The starting design is an antibody Fv modelled against a bacterial type II toxin-antitoxin system RelE/ParE family toxin, where it sits across a surface of strands and helices.

Target: MSYQVLVGHEAEKTIVKLDRTTAGRIRDQIRKIAANPFDPRISNQLKMTPEKRYSRVGDWRIVYEVNEIQKVIDVSAVQHRSRVYKELKK

Starting design: VH: QVQLVQSGAEVKKPGASVKVSCKGSGYSFFILQTHWVRQAPGQRLEWIGEIYQFLDYTKYNQKFKGRVTLTVDISASTAYMELSSLRSEDTAVYYCARTTGRKSPFLAFGIWGQGTLVTVSS VL: DVVMTQSPLSLPVTPGEPASISCRSSQSLDRGKGVRILNWYLQKPGQSPQLLIYGVSNRASGVPDRFSGSGSGTDFTLKISRVEAEDVGVYYCMQTFESPYTFGQGTKVEIK

Structure prediction before any mutation:
């Protein structure tokens, strides 16, 4: 099954700022997600937003949503563990 | 602000190839997708394809199958579109475009190059 | 391929009056939870296209609030509440639902 990956604006802003090694690891994980976006070894459902899933790469999370009708994977965020703390403090 | 500057107008004979460049400033082609769109005189806009260098991904409109090649030179911050086996019907303005600078920019072409006129003399 | 059909193709307007442009798709554009549905662009005379509306109803940065988009399924509308002289040009809808992404024929807006 072939999915198109789209990288959202917020995820894009994060990835552009990463060093090349970390960006490469994120890219490699996104490719794994594209190959099997529901693979239980790499994919987890977000509890508060069940339409979204995440995949971990070290201290990073790739937050995405799968649109089966459009055959698209929407990467909405790439988050570091410390940034998740800041987002929750609102 | 992000800008896309395209190469100059081209005049080609049928059967030739053309390679249009699209140079970006203030922007990384490594991560971000580039789209190509054309407009023949008096006609609607027509999507040619997209390239994500970050993902080693290209997708072409089937209409151009086998005649178009999209590439990116990351070190030069330049995207390229090559169209081969040119016909008079390929006479058009060719645009590069990017999905950037938006809060929810999925496939929203918010930044466009100035366009490159390609004329194929019959 | 999804075929996009605009109406009208020519729209002469008087400045200060409202304008409405219709865009219809050959298949339903699923509105799910994302924004990959439909965009609107304006191509002013002699210029590159510029993004007006994305995801059916979201104004792009710098676009005046006299522009609004609406619709669902197969029927979408761009409205200009009060047309100004600088609004002349050709308006295109573009479906972003599936590849190849396709544009409508364009609606030429011009001053009477």
């Amino acid at each position: 099954m072939s999915y198109q990956v789209l990288v959202g604006h917020e995820a894009e802003k994060t990835i552009v700022k990463l060093d090349r090694t970390t960006a490469g690891r994120i890219r490699d994980q996104i490719r794994k997600i594209a190959a099997n976006p529901f693979d239980p070894r790499i994919s987890n459902q977000l509890k508060m937003t069940p339409e979204k899933r995440y995949s971990r790469v070290g201290d990073w999370r790739i937050v995405y949503e799968v649109n089966e009708i459009q055959k698209v994977i929407d990467v909405s965020a790439v988050q570091h563990r410390s940034r998740v703390y800041k987002e929750l403090k609102k | 602000q992000v800008q896309l500057v395209q190469s100059g107008a081209e005049v080609k004979k049928p059967g030739a190839s053309v390679k249009v460049s699209c140079k970006g400033s203030g922007y990384s082609f490594f991560i971000l997708q580039t789209h190509w769109v054309r407009q023949a005189p008096g006609q609607r806009l027509e999507w040619i394809g997209e390239i994500y260098q970050f993902l080693d991904y290209t997708k072409y409109n089937q209409k151009f199958k086998g005649r178009v090649t999209l590439t990116v030179d990351i070190s030069a911050s330049t995207a390229y579109m090559e169209l081969s086996s040119l016909r008079s019907e390929d006479t058009a303005v060719y645009y590069c475009a990017r999905t950037t600078g938006r809060k929810s920019p999925f496939l929203a072409f918010g930044i466009w190059g100035q366009g490159t006129l390609v004329t194929v003399s019959s | 391929d999804v075929v996009m059909t605009q109406s009208p193709l020519s729209l002469p307007v008087t400045p200060g009056e409202p304008a409405s442009i219709s865009c219809r798709s050959s298949q339903s554009l699923d509105r799910g939870k994302g924004v990959r549905i439909l965009n609107w662009y304006l191509q002013k005379p002699g210029q590159s296209p510029q993004l007006l509306i994305y995801g059916v109803s979201n104004r792009a940065s710098g676009v005046p609030d006299r522009f609004s988009g609406s619709g669902s399924g197969t029927d979408f509308t761009l409205k200009i509440s009060r047309v100004e002289a600088e609004d002349v040009g050709v308006y295109y809808c573009m479906q972003t639902f599936e590849s190849p992404y396709t544009f409508g024929q364009g609606t030429k807006v011009e001053i009477k």

Every structure and binding outcome described here is computed, and none is measured. HC and LC mark the antibody's heavy and light chains, and numbering is sequential along each chain.

On the helical side, HC I31 rests against target I15 and V16, HC L32 against target E12, and HC F54 against target I15, R27 and I30, while HC D56 forms a salt bridge with target R31. Target V5 lies against HC L55 and hydrogen-bonds through its backbone to HC Y52. LC R36 contacts target V72 and makes a backbone hydrogen bond to target Q70, which also meets LC F97. Each round modifies the parent sequence, meaning the best design so far.

## Round 1

HC Y57E, T99R and F106S with LC R36Y are predicted to diminish binding sharply. The variant cannot be placed reliably on the target, so its contacts offer no explanation, although LC R36 is the only replaced residue with firm contacts to lose. The changes are dropped.

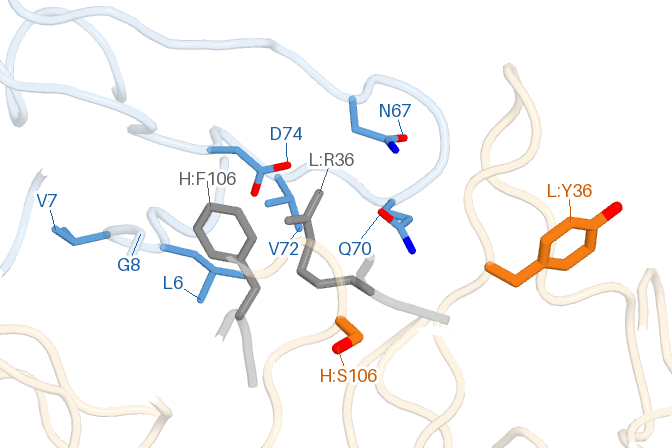
LC R36Y and HC F106S, overlaid on the parent pose near target L6, Q70 and V72, with old side chains gray, new ones orange and target residues blue. Throughout, dashed lines are the polar contacts of just the one model drawn; only those that persist from model to model count as bonds in the text.

## Round 2

HC Y52H, F54W and F106Y with LC R31S are predicted to boost binding greatly, and all enter the parent sequence. HC W54 meets target I15, R27 and I30 as phenylalanine does, but its larger ring may fill the site better. LC S31, replacing an unengaged arginine, contacts target Q70 and makes a backbone hydrogen bond to target N67. HC H52 gives up the tyrosine's bond to target V5, and HC Y106 loses a faint contact with target L6. No single change can be credited.

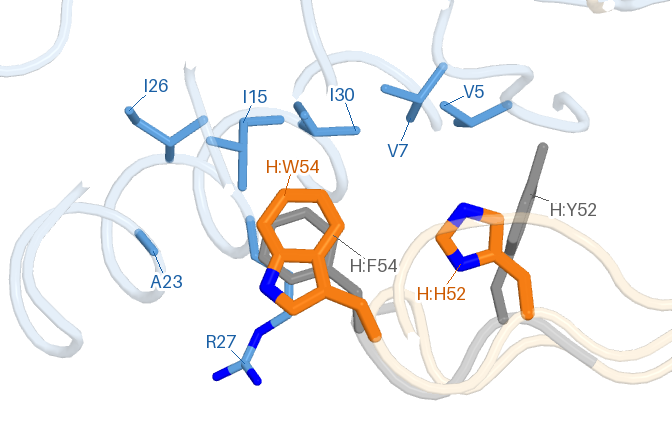
HC F54W and Y52H beside target V5, V7, I15, R27 and I30.

## Round 3

Together, HC Q33L and P105F are predicted to boost binding, and both are kept. Where proline only grazes target L6 and D74, HC F105 lies against target L6, G8, D74, V75 and S76. This broader coverage plausibly drives the gain, since HC L33 remains marginal and HC I31 slips off target I15.

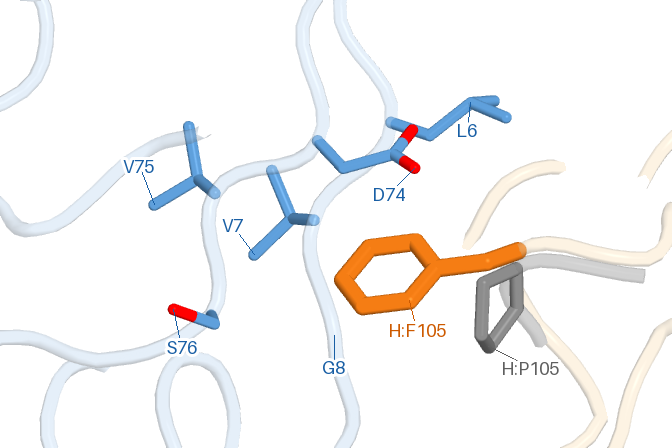
HC P105F beside target L6, G8, D74, V75 and S76.

## Round 4

Combining HC I31L and S104A with LC G32A and R36E is predicted to diminish binding severely, so the parent sequence stands. In the parent, LC R36 contacts target L6 and V72, hydrogen-bonds to target Q70 and pairs with target D74. Glutamate retains none of this, perhaps because the aspartate repels it. HC F105 also loses contacts, and the new nonpolar contacts at the other changed positions evidently do not compensate.

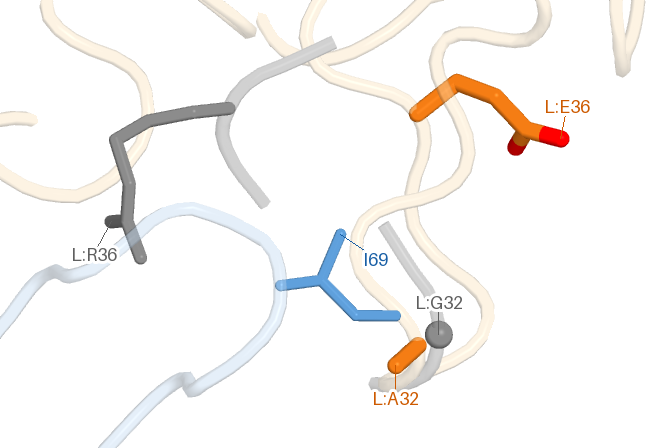
LC R36E and G32A with target I69, the parent overlaid on the new pose.

## Round 5

LC I37Y and S99L are predicted to diminish binding and are not retained. LC Y37 newly reaches target Q70, while LC position 99 stays unengaged. Elsewhere, HC Y57 releases target Q4 and LC S31 loses its bond to target N67. These losses may outweigh the gains, which include a hydrogen bond from LC Y101 to target Q4.

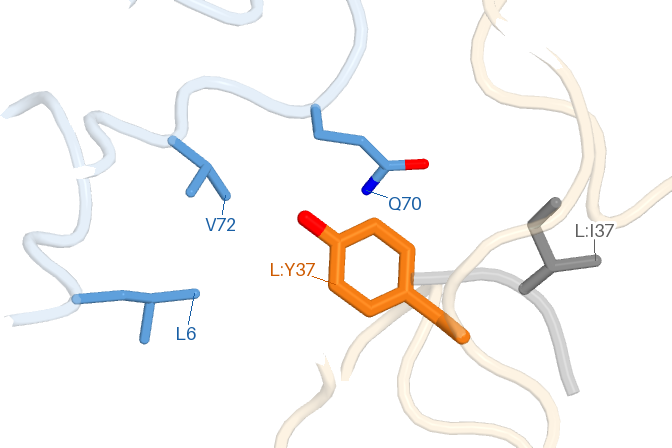
LC I37Y beside target L6, Q70 and V72.

## Round 6

Pairing HC Y57I with LC I37Y is predicted to boost binding, and this variant becomes the parent sequence. HC I57 stays against target Q4, with a backbone hydrogen bond in place of the tyrosine's bond. LC Y37 again reaches target Q70 and now also hydrogen-bonds to target N67. The pose shifts, bringing HC L33 onto target Q4 and L6 and HC E50 onto target Q4, while HC F105 leaves target L6, G8 and V75. Given round 5, the benefit seems to come from HC Y57I or from the combination.

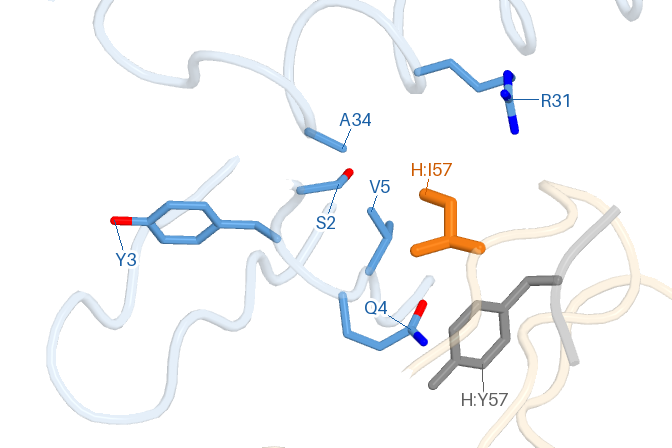
HC Y57I beside target S2, Y3, Q4 and V5.

## Round 7

HC T34I and D56E leave predicted binding about the same and are not adopted. The longer acid turns a glancing contact with target R27 into a salt bridge, possibly offset by HC F105 withdrawing from target E65, N67 and V72. HC position 34 has no stable contact in either form.

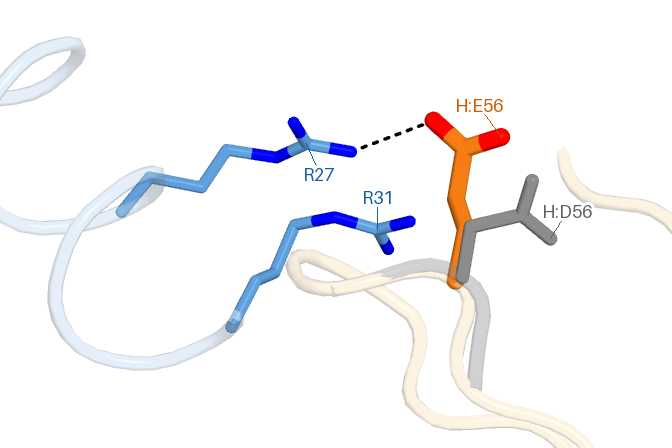
HC D56E beside target R27 and R31.

## Round 8

With HC I31F and R102L, predicted binding is essentially unchanged, and the parent sequence stays. HC F31 keeps target V7 and E12 and extends to I15 and V16. However, HC F30 loses target V16 and HC L102 lacks the arginine's contact with target H9, suggesting an even trade.

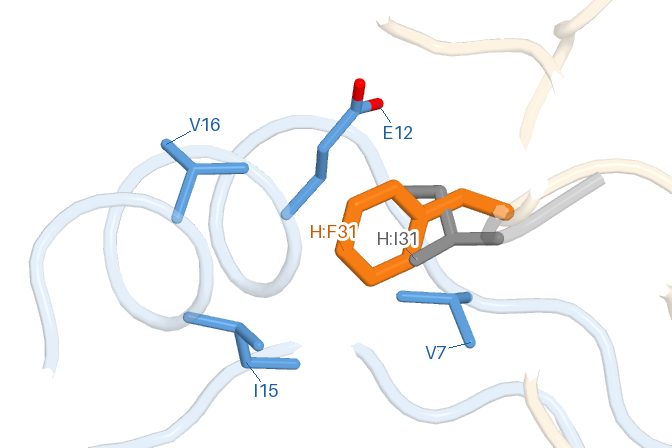
HC I31F beside target V7, E12, I15 and V16.

## Round 9

HC W54F and R102I are predicted to diminish binding markedly and are discarded. The smaller ring holds target I15 and R27 but no longer reaches I30, and HC I102 loses target H9. Because removing HC R102 is tolerated in round 8, losing the tryptophan is the likelier cause. New hydrogen bonds from HC H52 and S104 do not rescue the variant.

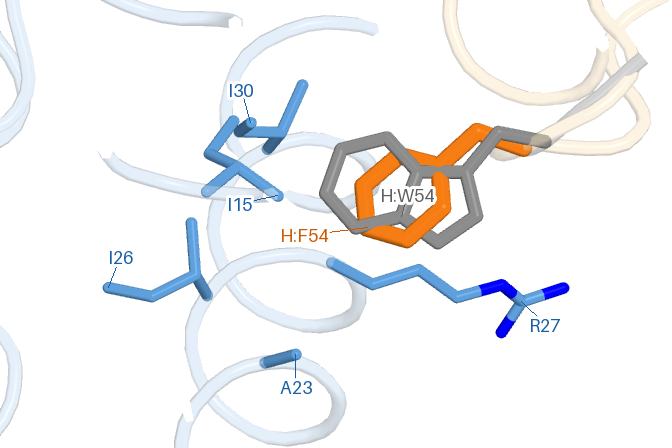
HC W54F beside target I15, R27 and I30.

## Round 10

Introducing HC L55Q, S104V and L107N with LC Y37E is predicted to diminish binding steeply, and the set is rejected. No dependable pose emerges. In the parent, HC L55 nestles among target V5, R27, I30 and R31, HC L107 covers target L6, and LC Y37 engages target N67 and Q70. More polar replacements may suit these packing roles poorly, but their effects cannot be separated.

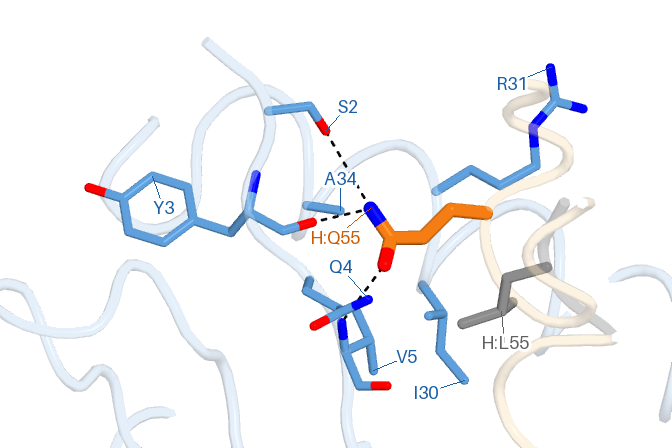
HC L55Q with target V5, I30, R31 and A34.

## Round 11

HC L33W, D56E and S104L with LC T96S are predicted to diminish binding strongly, leaving the parent sequence in place. HC W33 trades target L6 for V5, while HC E50, H52 and I57 lose interactions with target Q4 and V5, which suggests crowding along this strand. LC S96 also lacks the threonine's backbone bond to target Q70. A salt bridge from HC E56 to target R27 and closer contact between HC L104 and target L6 appear insufficient.

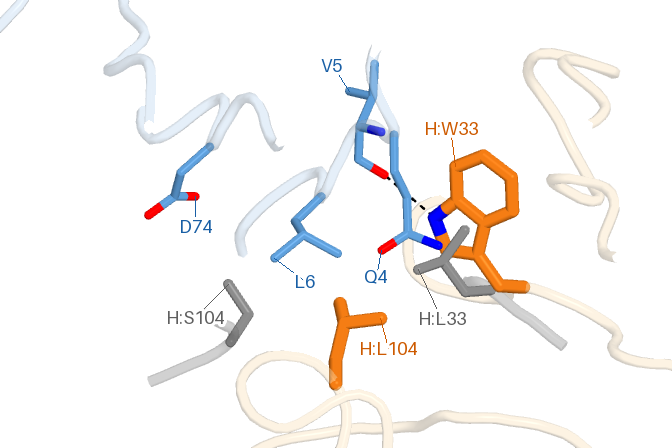
HC L33W and S104L beside target Q4, V5, L6 and D74.

## Round 12

For HC L33D and L107E with LC T96S and Y101F, the prediction is greatly diminished binding, and none is carried forward. The pose is too uncertain to read. Both parent leucines lie against target L6, so placing acids beside that nonpolar side chain is a plausible cost, though the LC changes may contribute.

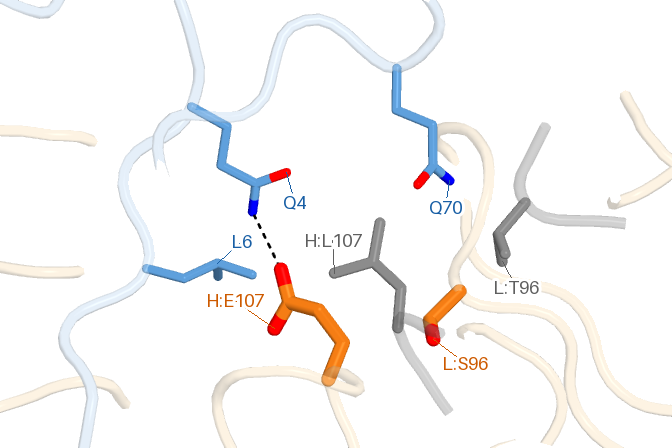
HC L107E and LC T96S with target Q4, L6 and Q70.

## Round 13

HC L33F with LC T96V is predicted to diminish binding sharply, and the pair is set aside. Both positions keep their partners, target Q4 and L6 for HC F33 and target Q70 for LC V96. Yet HC I57 detaches from target Q4 and HC I31 from target E12. As in round 11, an aromatic ring at HC position 33 may displace its neighbours, although both rounds also alter LC T96.

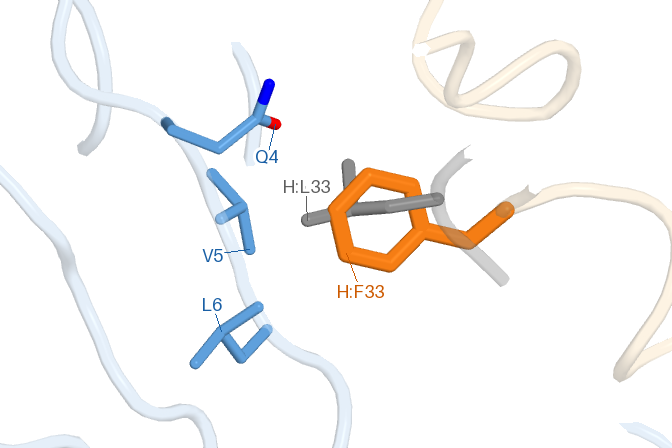
HC L33F beside target Q4, V5 and L6.

## Round 14

The set HC E50F, I57L and F105I with LC K33Y is predicted to diminish binding severely and is not kept. Without a trustworthy pose, the cause remains open. Phenylalanine cannot supply the side-chain hydrogen bond of HC E50 to target Q4, and isoleucine may not span the patch under HC F105, which includes target E65, N67, V72, I73 and D74.

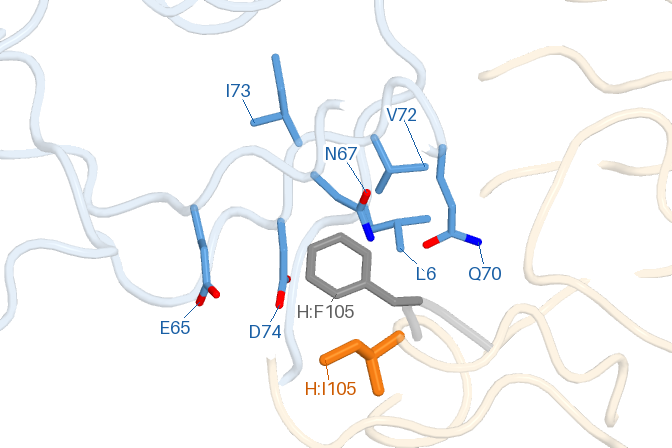
HC F105I with target E65, N67, V72, I73 and D74.

## Round 15

HC K59H and LC T96Y make little difference to predicted binding, so the parent sequence is retained. Histidine reproduces the lysine's hydrogen bond to the target S2 backbone and its contact with target Q4. LC Y96 loses the backbone bond to target Q70, suggesting that this bond is dispensable.

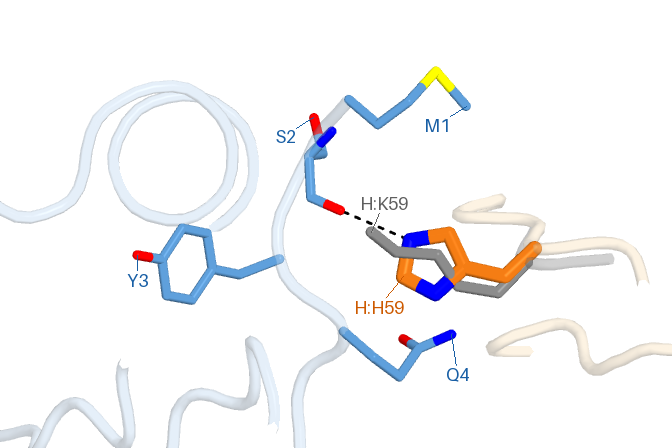
HC K59H beside target M1, S2, Y3 and Q4.

## Final design and preferences of the target

The best design is that of round 6, which is predicted to bind far better than the start and has a confidently modelled interface. It carries HC Q33L, Y52H, F54W, Y57I, P105F and F106Y with LC R31S and I37Y.

Final design: VH: QVQLVQSGAEVKKPGASVKVSCKGSGYSFFILLTHWVRQAPGQRLEWIGEIHQWLDITKYNQKFKGRVTLTVDISASTAYMELSSLRSEDTAVYYCARTTGRKSFYLAFGIWGQGTLVTVSS VL: DVVMTQSPLSLPVTPGEPASISCRSSQSLDSGKGVRYLNWYLQKPGQSPQLLIYGVSNRASGVPDRFSGSGSGTDFTLKISRVEAEDVGVYYCMQTFESPYTFGQGTKVEIK

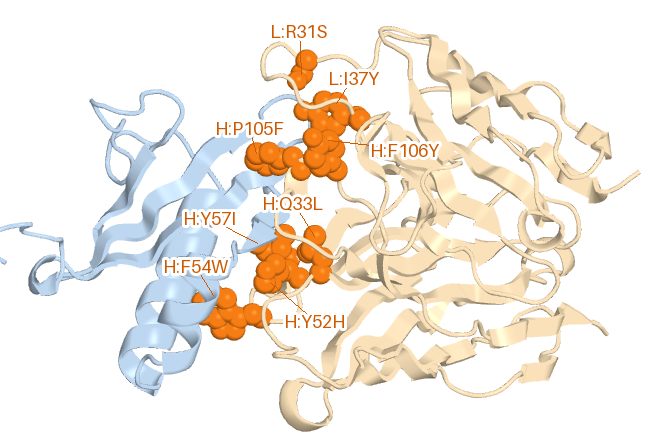
The final complex, with the target pale blue, the binder pale orange and side chains that differ from the start as orange spheres.

Because the changes come in groups, preferences at single positions are inferences. Against the helical patch of target I15, R27 and I30, the predictions favor tryptophan at HC 54 with a nonpolar leucine at HC 55. Along target Q4 to L6, they favor medium aliphatic side chains at HC 33, 57 and 107, supported by hydrogen-bonding residues at HC 50 and 59. Around target N67 to D74, they favor phenylalanine at HC 105 and, alongside HC I57, tyrosine at LC 37.

They disfavor a smaller ring at HC 54, aromatic bulk at HC 33, polar or acidic replacements for the interface leucines, and an acid at LC 36. An added contact or salt bridge brings little predicted benefit when established contacts give way in exchange.